# Designing a nanobody against a cystatin-B-like protein

The target is a cystatin-B-like protein from Anura (frogs and toads): MAMVGGLGKSKPADEALQTLCDQVRPEVEAREGRTFSTFTAVECKTQVVSGTNYFIKVQVSDDEFIHVRVHKALPHEQGKLTLSACQGGKTKQDEILHF

The starting nanobody, numbered sequentially like the target, is: QVQLQESGGGLVQAGGSLRLSCAASGNIFRINTMGWYRQAPGKERELVAGITSGGTTFYADSVKGRFTISRDNAKNTVYLQMNSLKPEDTAVYYCAVDAPLYENSVVGDDYWGQGTQVTVSS

The two are predicted to dock like this:
């Protein structure tokens, strides 16, 4: 169980975050029951635990966003990514909150 | 980039103690997690102990009560005090850290040391 701390401040997505999102995209699509035409990370908050939780706002269409939580494991597991949760039905203005 | 230098390994009799050190240097903005990992011959590398930037520690069950991890943020150094050593603790011990490549990077990268041998004789 990760230590409870506040989420970090929101940061704009970068190329590395997009690469991380692309790795979990198939699982996100499976959980949401649909295939997205676009899957663009736009911003992220982080929480340092045993590993790191990434709370990511992802744009999936012009007006549709989702929030995705991905856990990156410690180095001995080669930073294995685990999709922890998804929240659909978000807008551009919806703040990333803990979930 | 971040470079890691381990020290403190060696030969020790069962029941003895060793203290490992790992100093991080280079272009360091922050270090999210520092830790010690080990690999015995024919086995996969496993977590021994880790410590977060906030000071939270975590340990493998096999070392709880015998090993203590600590960090010196001013020196970017992590220590592993290993007490009551057993032959089963024989392994190459690696330091690893999770740290961003750039100051504003969202995702951290993993950096590994080259390892230090610990051998515990019966």
């Amino acid at each position: 169980m990760a230590m409870v701390g506040g989420l970090g401040k929101s940061k704009p997505a970068d190329e590395a975050l997009q690469t991380l999102c692309d790795q979990v995209r198939p699982e996100v699509e499976a959980r949401e029951g649909r295939t997205f035409s676009t899957f663009t990370a736009v911003e992220c908050k982080t929480q340092v635990v045993s590993g790191t939780n990434y709370f990511i706002k992802v744009q999936v269409s012009d007006d549709e966003f989702i929030h995705v939580r991905v856990h990156k494991a410690l180095p001995h597991e080669q930073g294995k990514l685990t999709l922890s949760a998804c929240q659909g039905g978000k807008t551009k203005q919806d703040e990333i909150l803990h979930f | 980039q971040v470079q890691l230098q381990e020290s403190g390994g060696g030969l020790v009799q069962a029941g003895g103690s060793l203290r490992l050190s790992c100093a991080a240097s280079g272009n360091i903005f922050r270090i999210n997690t520092m830790g010690w990992y080990r690999q015995a011959p024919g086995k996969e590398r496993e977590l021994v102990a880790g410590i977060t930037s906030g000071g939270t520690t975590f340990y493998a069950d096999s070392v709880k009560g015998r090993f203590t991890i600590s960090r010196d943020n001013a020196k970017n150094t992590v220590y592993l005090q290993m007490n009551s050593l057993k032959p089963e603790d024989t392994a190459v011990y690696y330091c690893a850290v999770d740290a961003p490549l750039y100051e504003n990077s969202v995702v951290g990268d993993d950096y590994w040391g080259q390892g230090t041998q610990v051998t515990v004789s019966s």

All structures and effects described here come from computation, not from experiment.

## CDR2 and CDR3

The first candidate combines F58Y and S105T in the nanobody. F58, in CDR2, rests against the target's S50 and L74, while S105, in CDR3, only grazes its K11 and D14. The pair is expected to reduce affinity. No reliable binding pose emerges, so neither the added hydroxyl nor the added methyl can be singled out. The starting design remains the baseline.

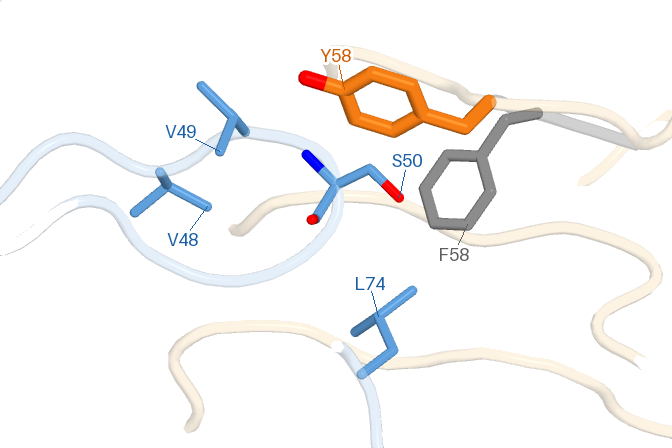
F58Y near target V48, V49, S50 and L74, with the old side chain in gray, the new one in orange and target residues in blue. The close-ups each come from a single predicted structure, whose polar contacts are dashed; a bond that most other predictions lack is treated as absent in the text.

Next comes D110Y, in CDR3, where the aspartate forms a salt bridge with target K72 and touches P75. The modelled interaction gets stronger, making this the new baseline. Tyrosine lies along the target's K72, A73, L74, P75 and G79 and hydrogen bonds to the backbone of A73. Broad coverage of this loop apparently outweighs the salt bridge and a few contacts lost elsewhere, including the hydrogen bond from binder D98 to target T52.

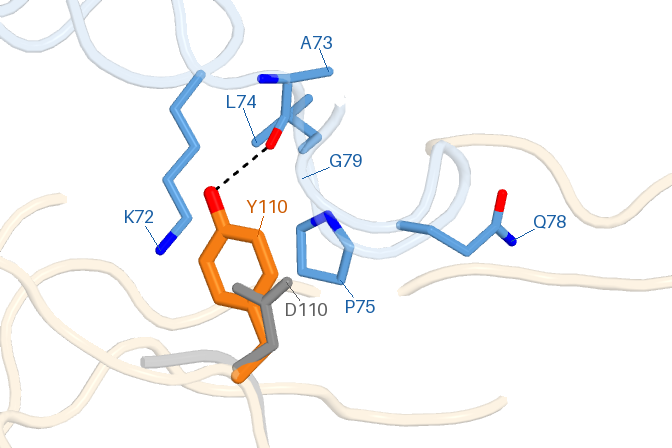
D110Y beside the target's K72 to P75 stretch and G79.

V107I and Y110T alter that tyrosine along with a CDR3 valine that sits against target A16, L17 and Y54. The calculation strongly disfavors the candidate, and it is dropped. Its pose is too uncertain to read. Threonine probably cannot cover the loop as the ring does, and isoleucine may fit poorly, but their effects cannot be separated.

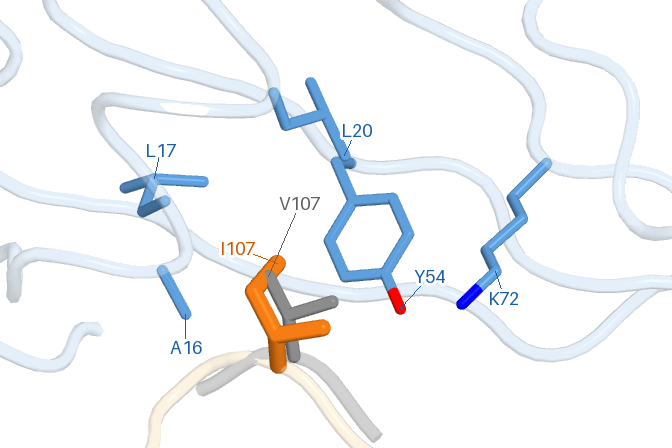
V107I with target A16, L17, L20, Y54 and K72.

## CDR1 and the surface around target V48

F29Y and T33I both fall in CDR1. F29 has no lasting contact with the target, and T33 just brushes its V48. Together they are predicted to be beneficial, and both are carried forward. Y29 still makes no steady contact, but I33 nestles against target V48, G51 and L74, and binder F58 regains target S50. A nonpolar side chain on this greasy patch is the likelier explanation, though it is not tested alone.

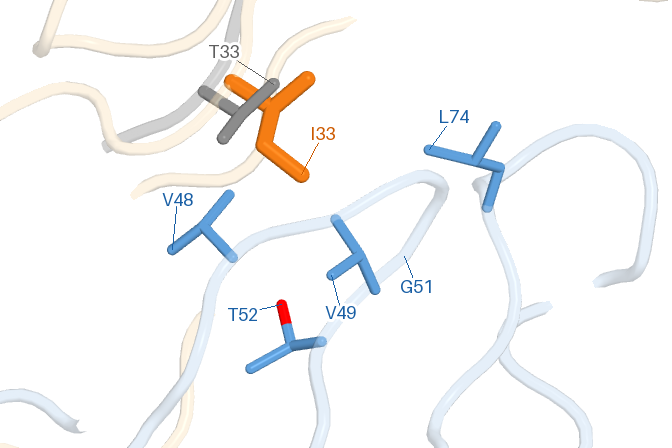
T33I among target V48, G51, T52 and L74.

The following candidate makes I33V and Y110L, changing the isoleucine on that patch and the tyrosine on the target's K72 to P75 stretch. Affinity is expected to fall sharply, so the baseline holds. There is no dependable pose to inspect. Both replacements are hydrophobic but smaller, which suggests that greasiness alone is not enough at one or both sites.

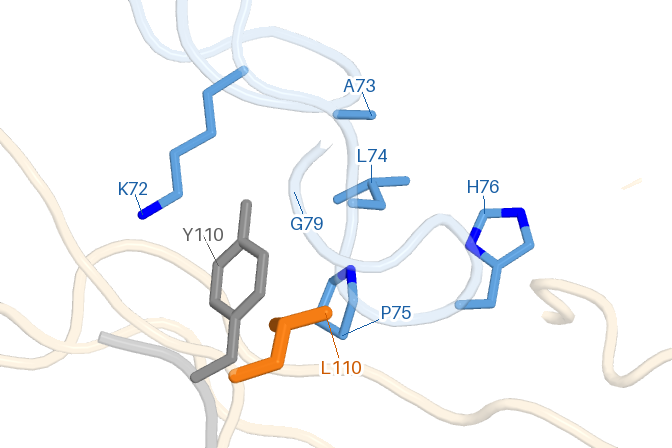
Y110L, laid onto the earlier design's pose, near target K72, A73, L74, P75 and G79.

T56R in CDR2 is paired with P100V in CDR3. Neither original residue touches the target consistently. The calculation favors the pair, and both join the baseline. R56 only skims target V48 and V49 here, although later models of this position place it against V4, and V100 makes no steady contact. The contacts do not explain the gain.

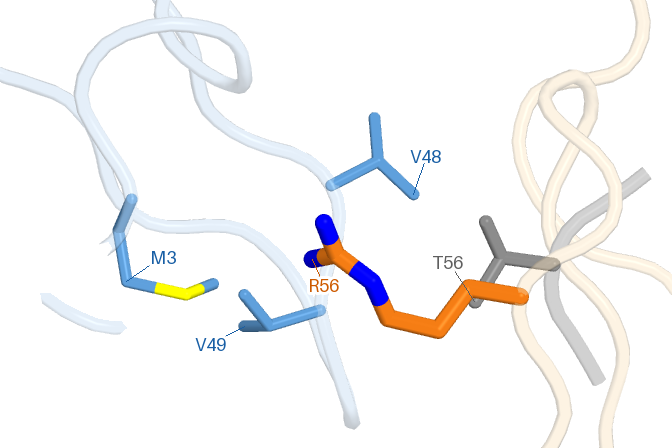
T56R near target M3, V48 and V49.

## CDR3 and the surface around target L17

L101G and V106I come next. L101 has no stable contact, whereas V106 sits against target D14, L17, C44 and Y54, with a backbone hydrogen bond to D14. This candidate is expected to enhance affinity and becomes the baseline. I106 keeps L17, C44 and Y54 and trades D14 for K11 and A13, while the backbone of binder S105 now bonds to target K11. Isoleucine may fill this largely nonpolar site better. G101 makes no steady contact but could help by letting the loop relax.

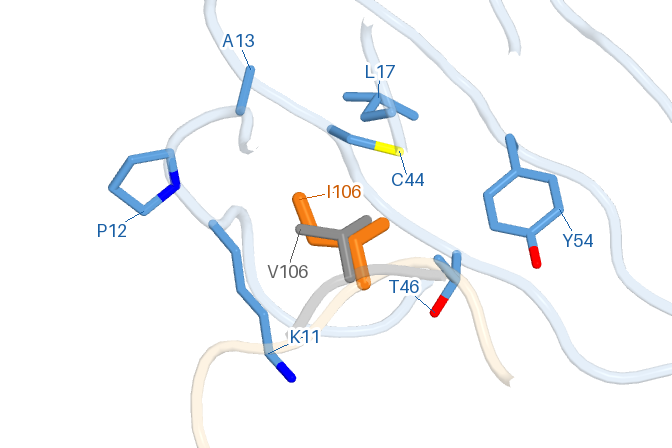
V106I among target K11, A13, L17, C44 and Y54.

## CDR1 and the target's P75 loop

Another candidate pairs I33V, at the target's V48, G51 and L74, with Y110I, at the loop around its P75. The result is predicted to be deleterious and is set aside. V33 reaches only L74, and I110 only K72 and P75, with no bond to A73. Binder D98 gains a salt bridge to K72, which seems not to make up for the thinner packing.

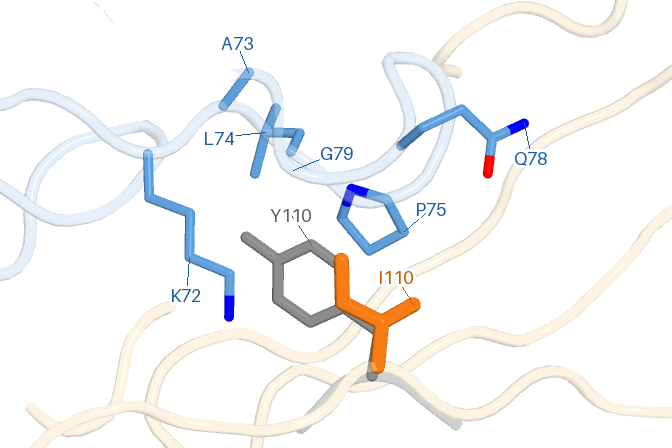
Y110I beside target K72, A73, L74, P75 and G79.

## CDR2 and the CDR3 residues near target K11

R56F and N104W put aromatic rings at two positions. R56 leans on target V4, and N104, in CDR3, lightly touches target K11 and D14. The combination is predicted to be neutral, leaving the baseline as it is. F56 merely grazes target S50, and W104 is as loosely engaged as the asparagine was. Neither ring appears to find a surface to bury itself against.

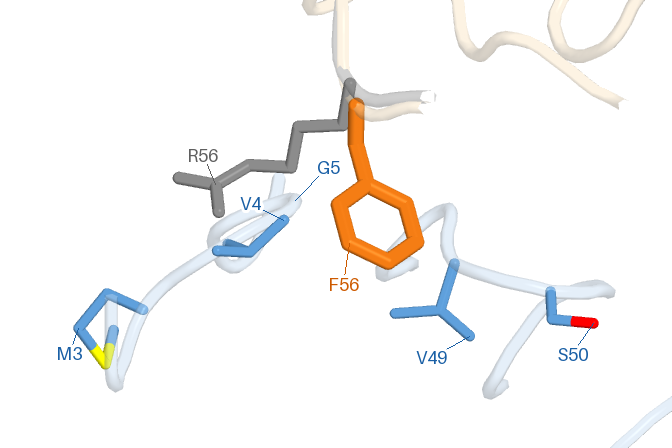
R56F near target M3, V4, G5, V49 and S50.

I106V and Y110D restore two starting residues, replacing the isoleucine by target L17 and Y54 and the tyrosine by target P75. The modelled interaction weakens, and neither reversal is kept. V106 recovers its backbone bond to target D14, and both D110 and D98 of the binder form salt bridges with target K72. Consistent with D110Y on its own, charge pairing seems worth less here than the tyrosine's broad contact.

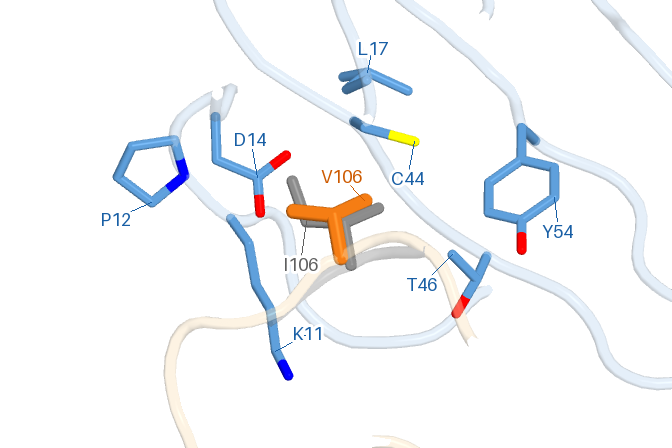
I106V among target K11, D14, L17, C44 and Y54.

S105W is tried alone, on a serine whose backbone hydrogen bonds to target K11. It is predicted to be strongly deleterious and is discarded. Yet the tryptophan looks busy: it lies against target K11, A13 and D14 and hydrogen bonds to P12 and D14, while its binder neighbors N104 and I106 also engage D14. These contacts do not account for the outcome. The bond to K11 is gone, so perhaps the bulky ring shifts CDR3 into a less favorable position.

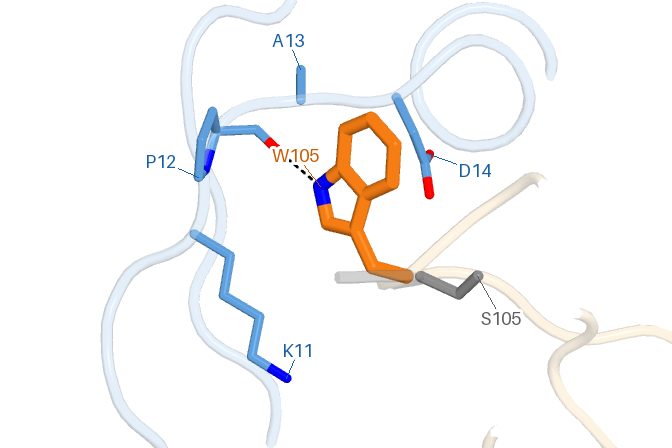
S105W beside target K11, P12, A13 and D14.

N32M and R56L replace a CDR1 asparagine that hardly reaches target V48 and the arginine on target V4. The modelled interaction is about as strong as before, so the baseline stays. M32 settles onto V48, L56 moves to target V49, and binder R30 no longer sits close to the like-charged target K11. These look like gains, but they bring no net benefit, perhaps because they lie at the rim of the interface.

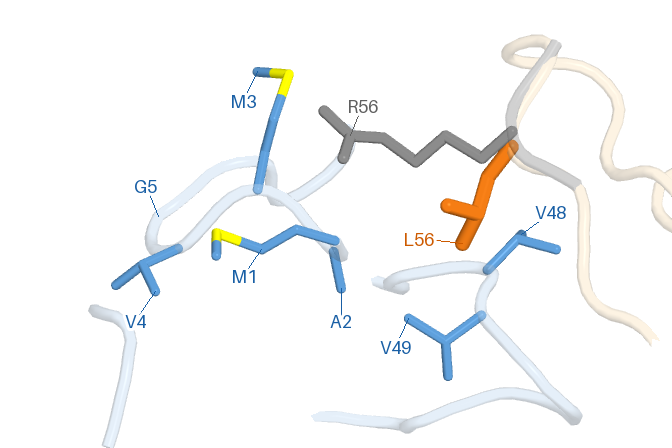
R56L near the target's N-terminal residues, V48 and V49.

N104S comes with I106E. N104 is only in glancing contact with target K11 and D14, while I106 occupies the site lined by target L17, C44 and Y54. A large loss of affinity is expected, and the pair goes no further. No trustworthy pose is found. Glutamate is the likelier cause, since it would bring a negative charge into a mostly nonpolar site near target D14, but the serine may contribute.

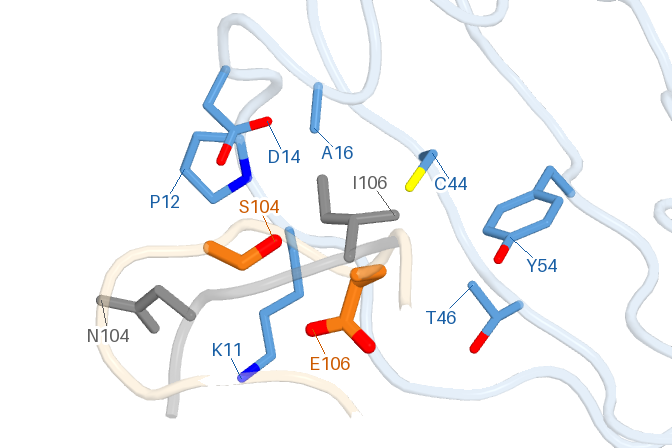
I106E and N104S near target K11, D14, C44 and Y54.

N32K and E103Y change the asparagine at the edge of target V48 and a CDR3 glutamate whose backbone bonds to target K11. The calculation disfavors this candidate by a wide margin, and the baseline is retained. K32 hydrogen bonds to target Y54, but Y103 has no steady contact. Binder S105 also loses its bond to K11, as N104 takes one up and I106 bonds to target D14. As with S105W, a rearranged CDR3 may be the cost.

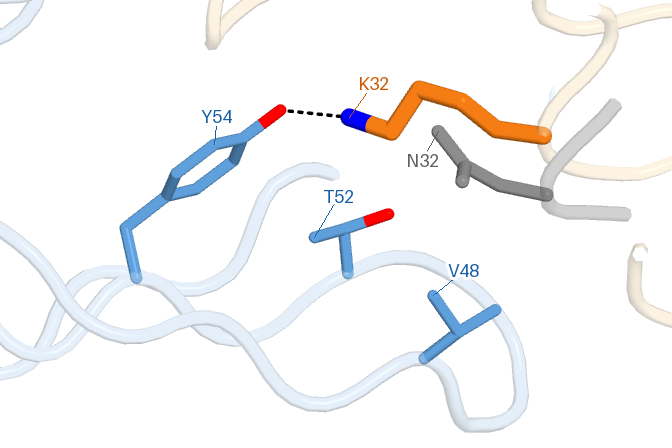
N32K with target V48, T52 and Y54.

## The target's helix and the loops at V48 and P75

V107M and Y110E alter the valine against target A16, L17 and Y54 and the tyrosine spanning target K72 to P75. The modelled interaction becomes much weaker, so neither is adopted. M107 keeps A16 and Y54 but swaps L17 for L20. E110 touches only P75, and it is binder D98 that pairs with K72. Both the lost loop coverage and the shifted fit on the helix could matter.

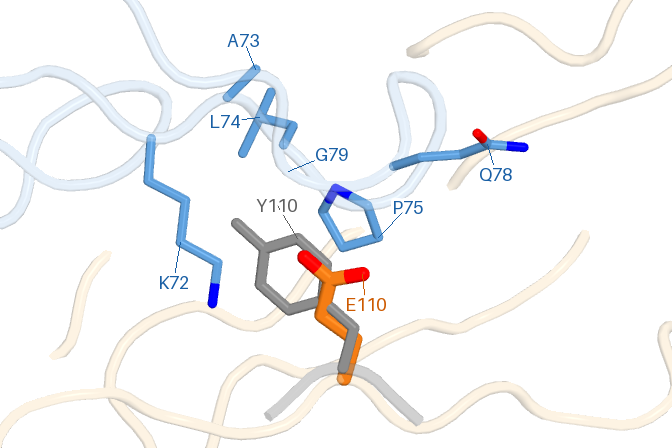
Y110E beside target K72, A73, L74, P75 and G79.

R56V and Y110N replace the arginine on target V4 and the same loop-spanning tyrosine. This candidate is expected to reduce affinity and is not carried forward. V56 still contacts V4, but N110 holds only P75, which the binder's framework residue Y37 no longer touches. Even with a salt bridge from binder D98 to target K72, the missing ring is the more plausible cause.

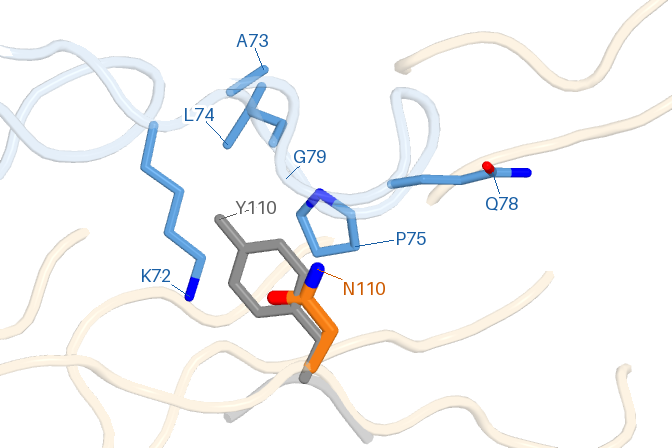
Y110N beside target K72, A73, L74, P75 and G79.

N32L and I33V change adjacent CDR1 residues, one barely reaching target V48 and the other seated on target V48, G51 and L74. The prediction is strongly deleterious, and the baseline stands. L32 gains no real contact, V33 retains only L74, and binder Y110 stops packing against target A73. Every candidate with V33 is disfavored, which suggests that isoleucine's extra reach matters, although each includes a second change.

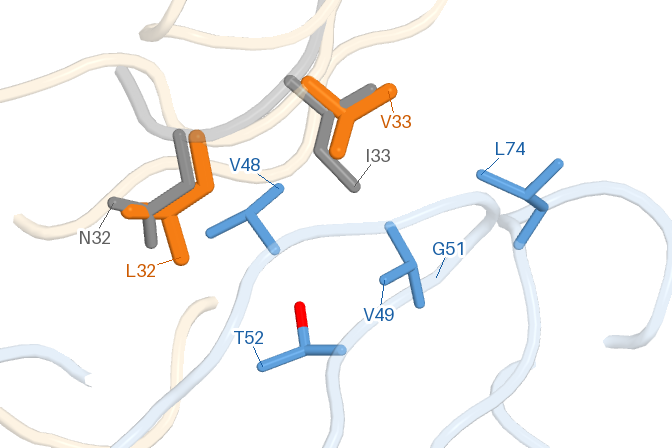
I33V and N32L near target V48, G51, T52 and L74.

V107A, made alone, trims the valine lying between target Y54 and the helix residues A16 and L17. It is expected to reduce affinity greatly and is rejected. Alanine keeps Y54 but loses both helix contacts, probably leaving a gap. Since the candidates with isoleucine and methionine are also disfavored, albeit with accompanying changes, this site may need a closely matched size and shape.

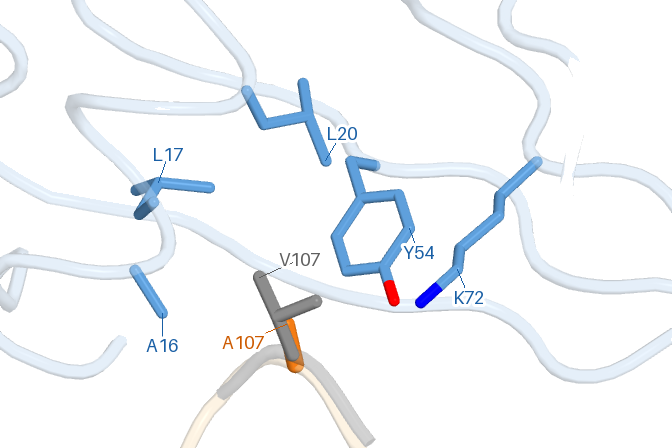
A close-up of V107A with target A16, L17, L20, Y54 and K72.

## What the target wants

The best design carries F29Y, T33I, T56R, P100V, L101G, V106I and D110Y. The calculation favors it far above the start and is confident in its interface.

Its sequence is: QVQLQESGGGLVQAGGSLRLSCAASGNIYRINIMGWYRQAPGKERELVAGITSGGRTFYADSVKGRFTISRDNAKNTVYLQMNSLKPEDTAVYYCAVDAVGYENSIVGDYYWGQGTQVTVSS

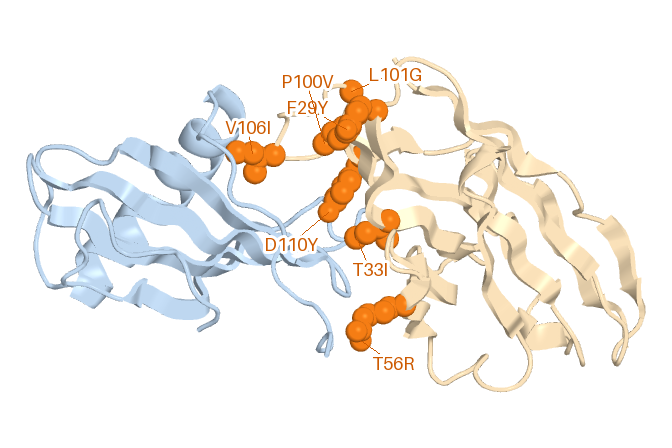
The final complex, with the target in pale blue, the nanobody in pale orange and the side chains that differ from the start as orange spheres.

The predictions favor well-fitted, largely nonpolar contact in three places. On the target's K72 to P75 stretch, they favor tyrosine at binder position 110, which covers the loop and bonds to the A73 backbone, with framework residues Y37, L47 and W112 packing nearby. Around target L17 and Y54, they favor isoleucine at 106 and valine at 107. On target V48, G51 and L74, they favor isoleucine at 33, with F58 also resting on L74. The evidence is most direct for 110 and 107, where single changes were tested.

The predictions also favor keeping E103 and the small S105, whose backbones hold target K11. Position 56 appears fairly tolerant, and the changes at 29, 100 and 101 have no direct contact to explain them.

They argue against shrinking 107, adding bulk at 105 and giving up the ring at 110, even for a salt bridge, and more tentatively against shortening 33 or placing a charge at 106. On this target, extra contacts alone do not guarantee a better prediction.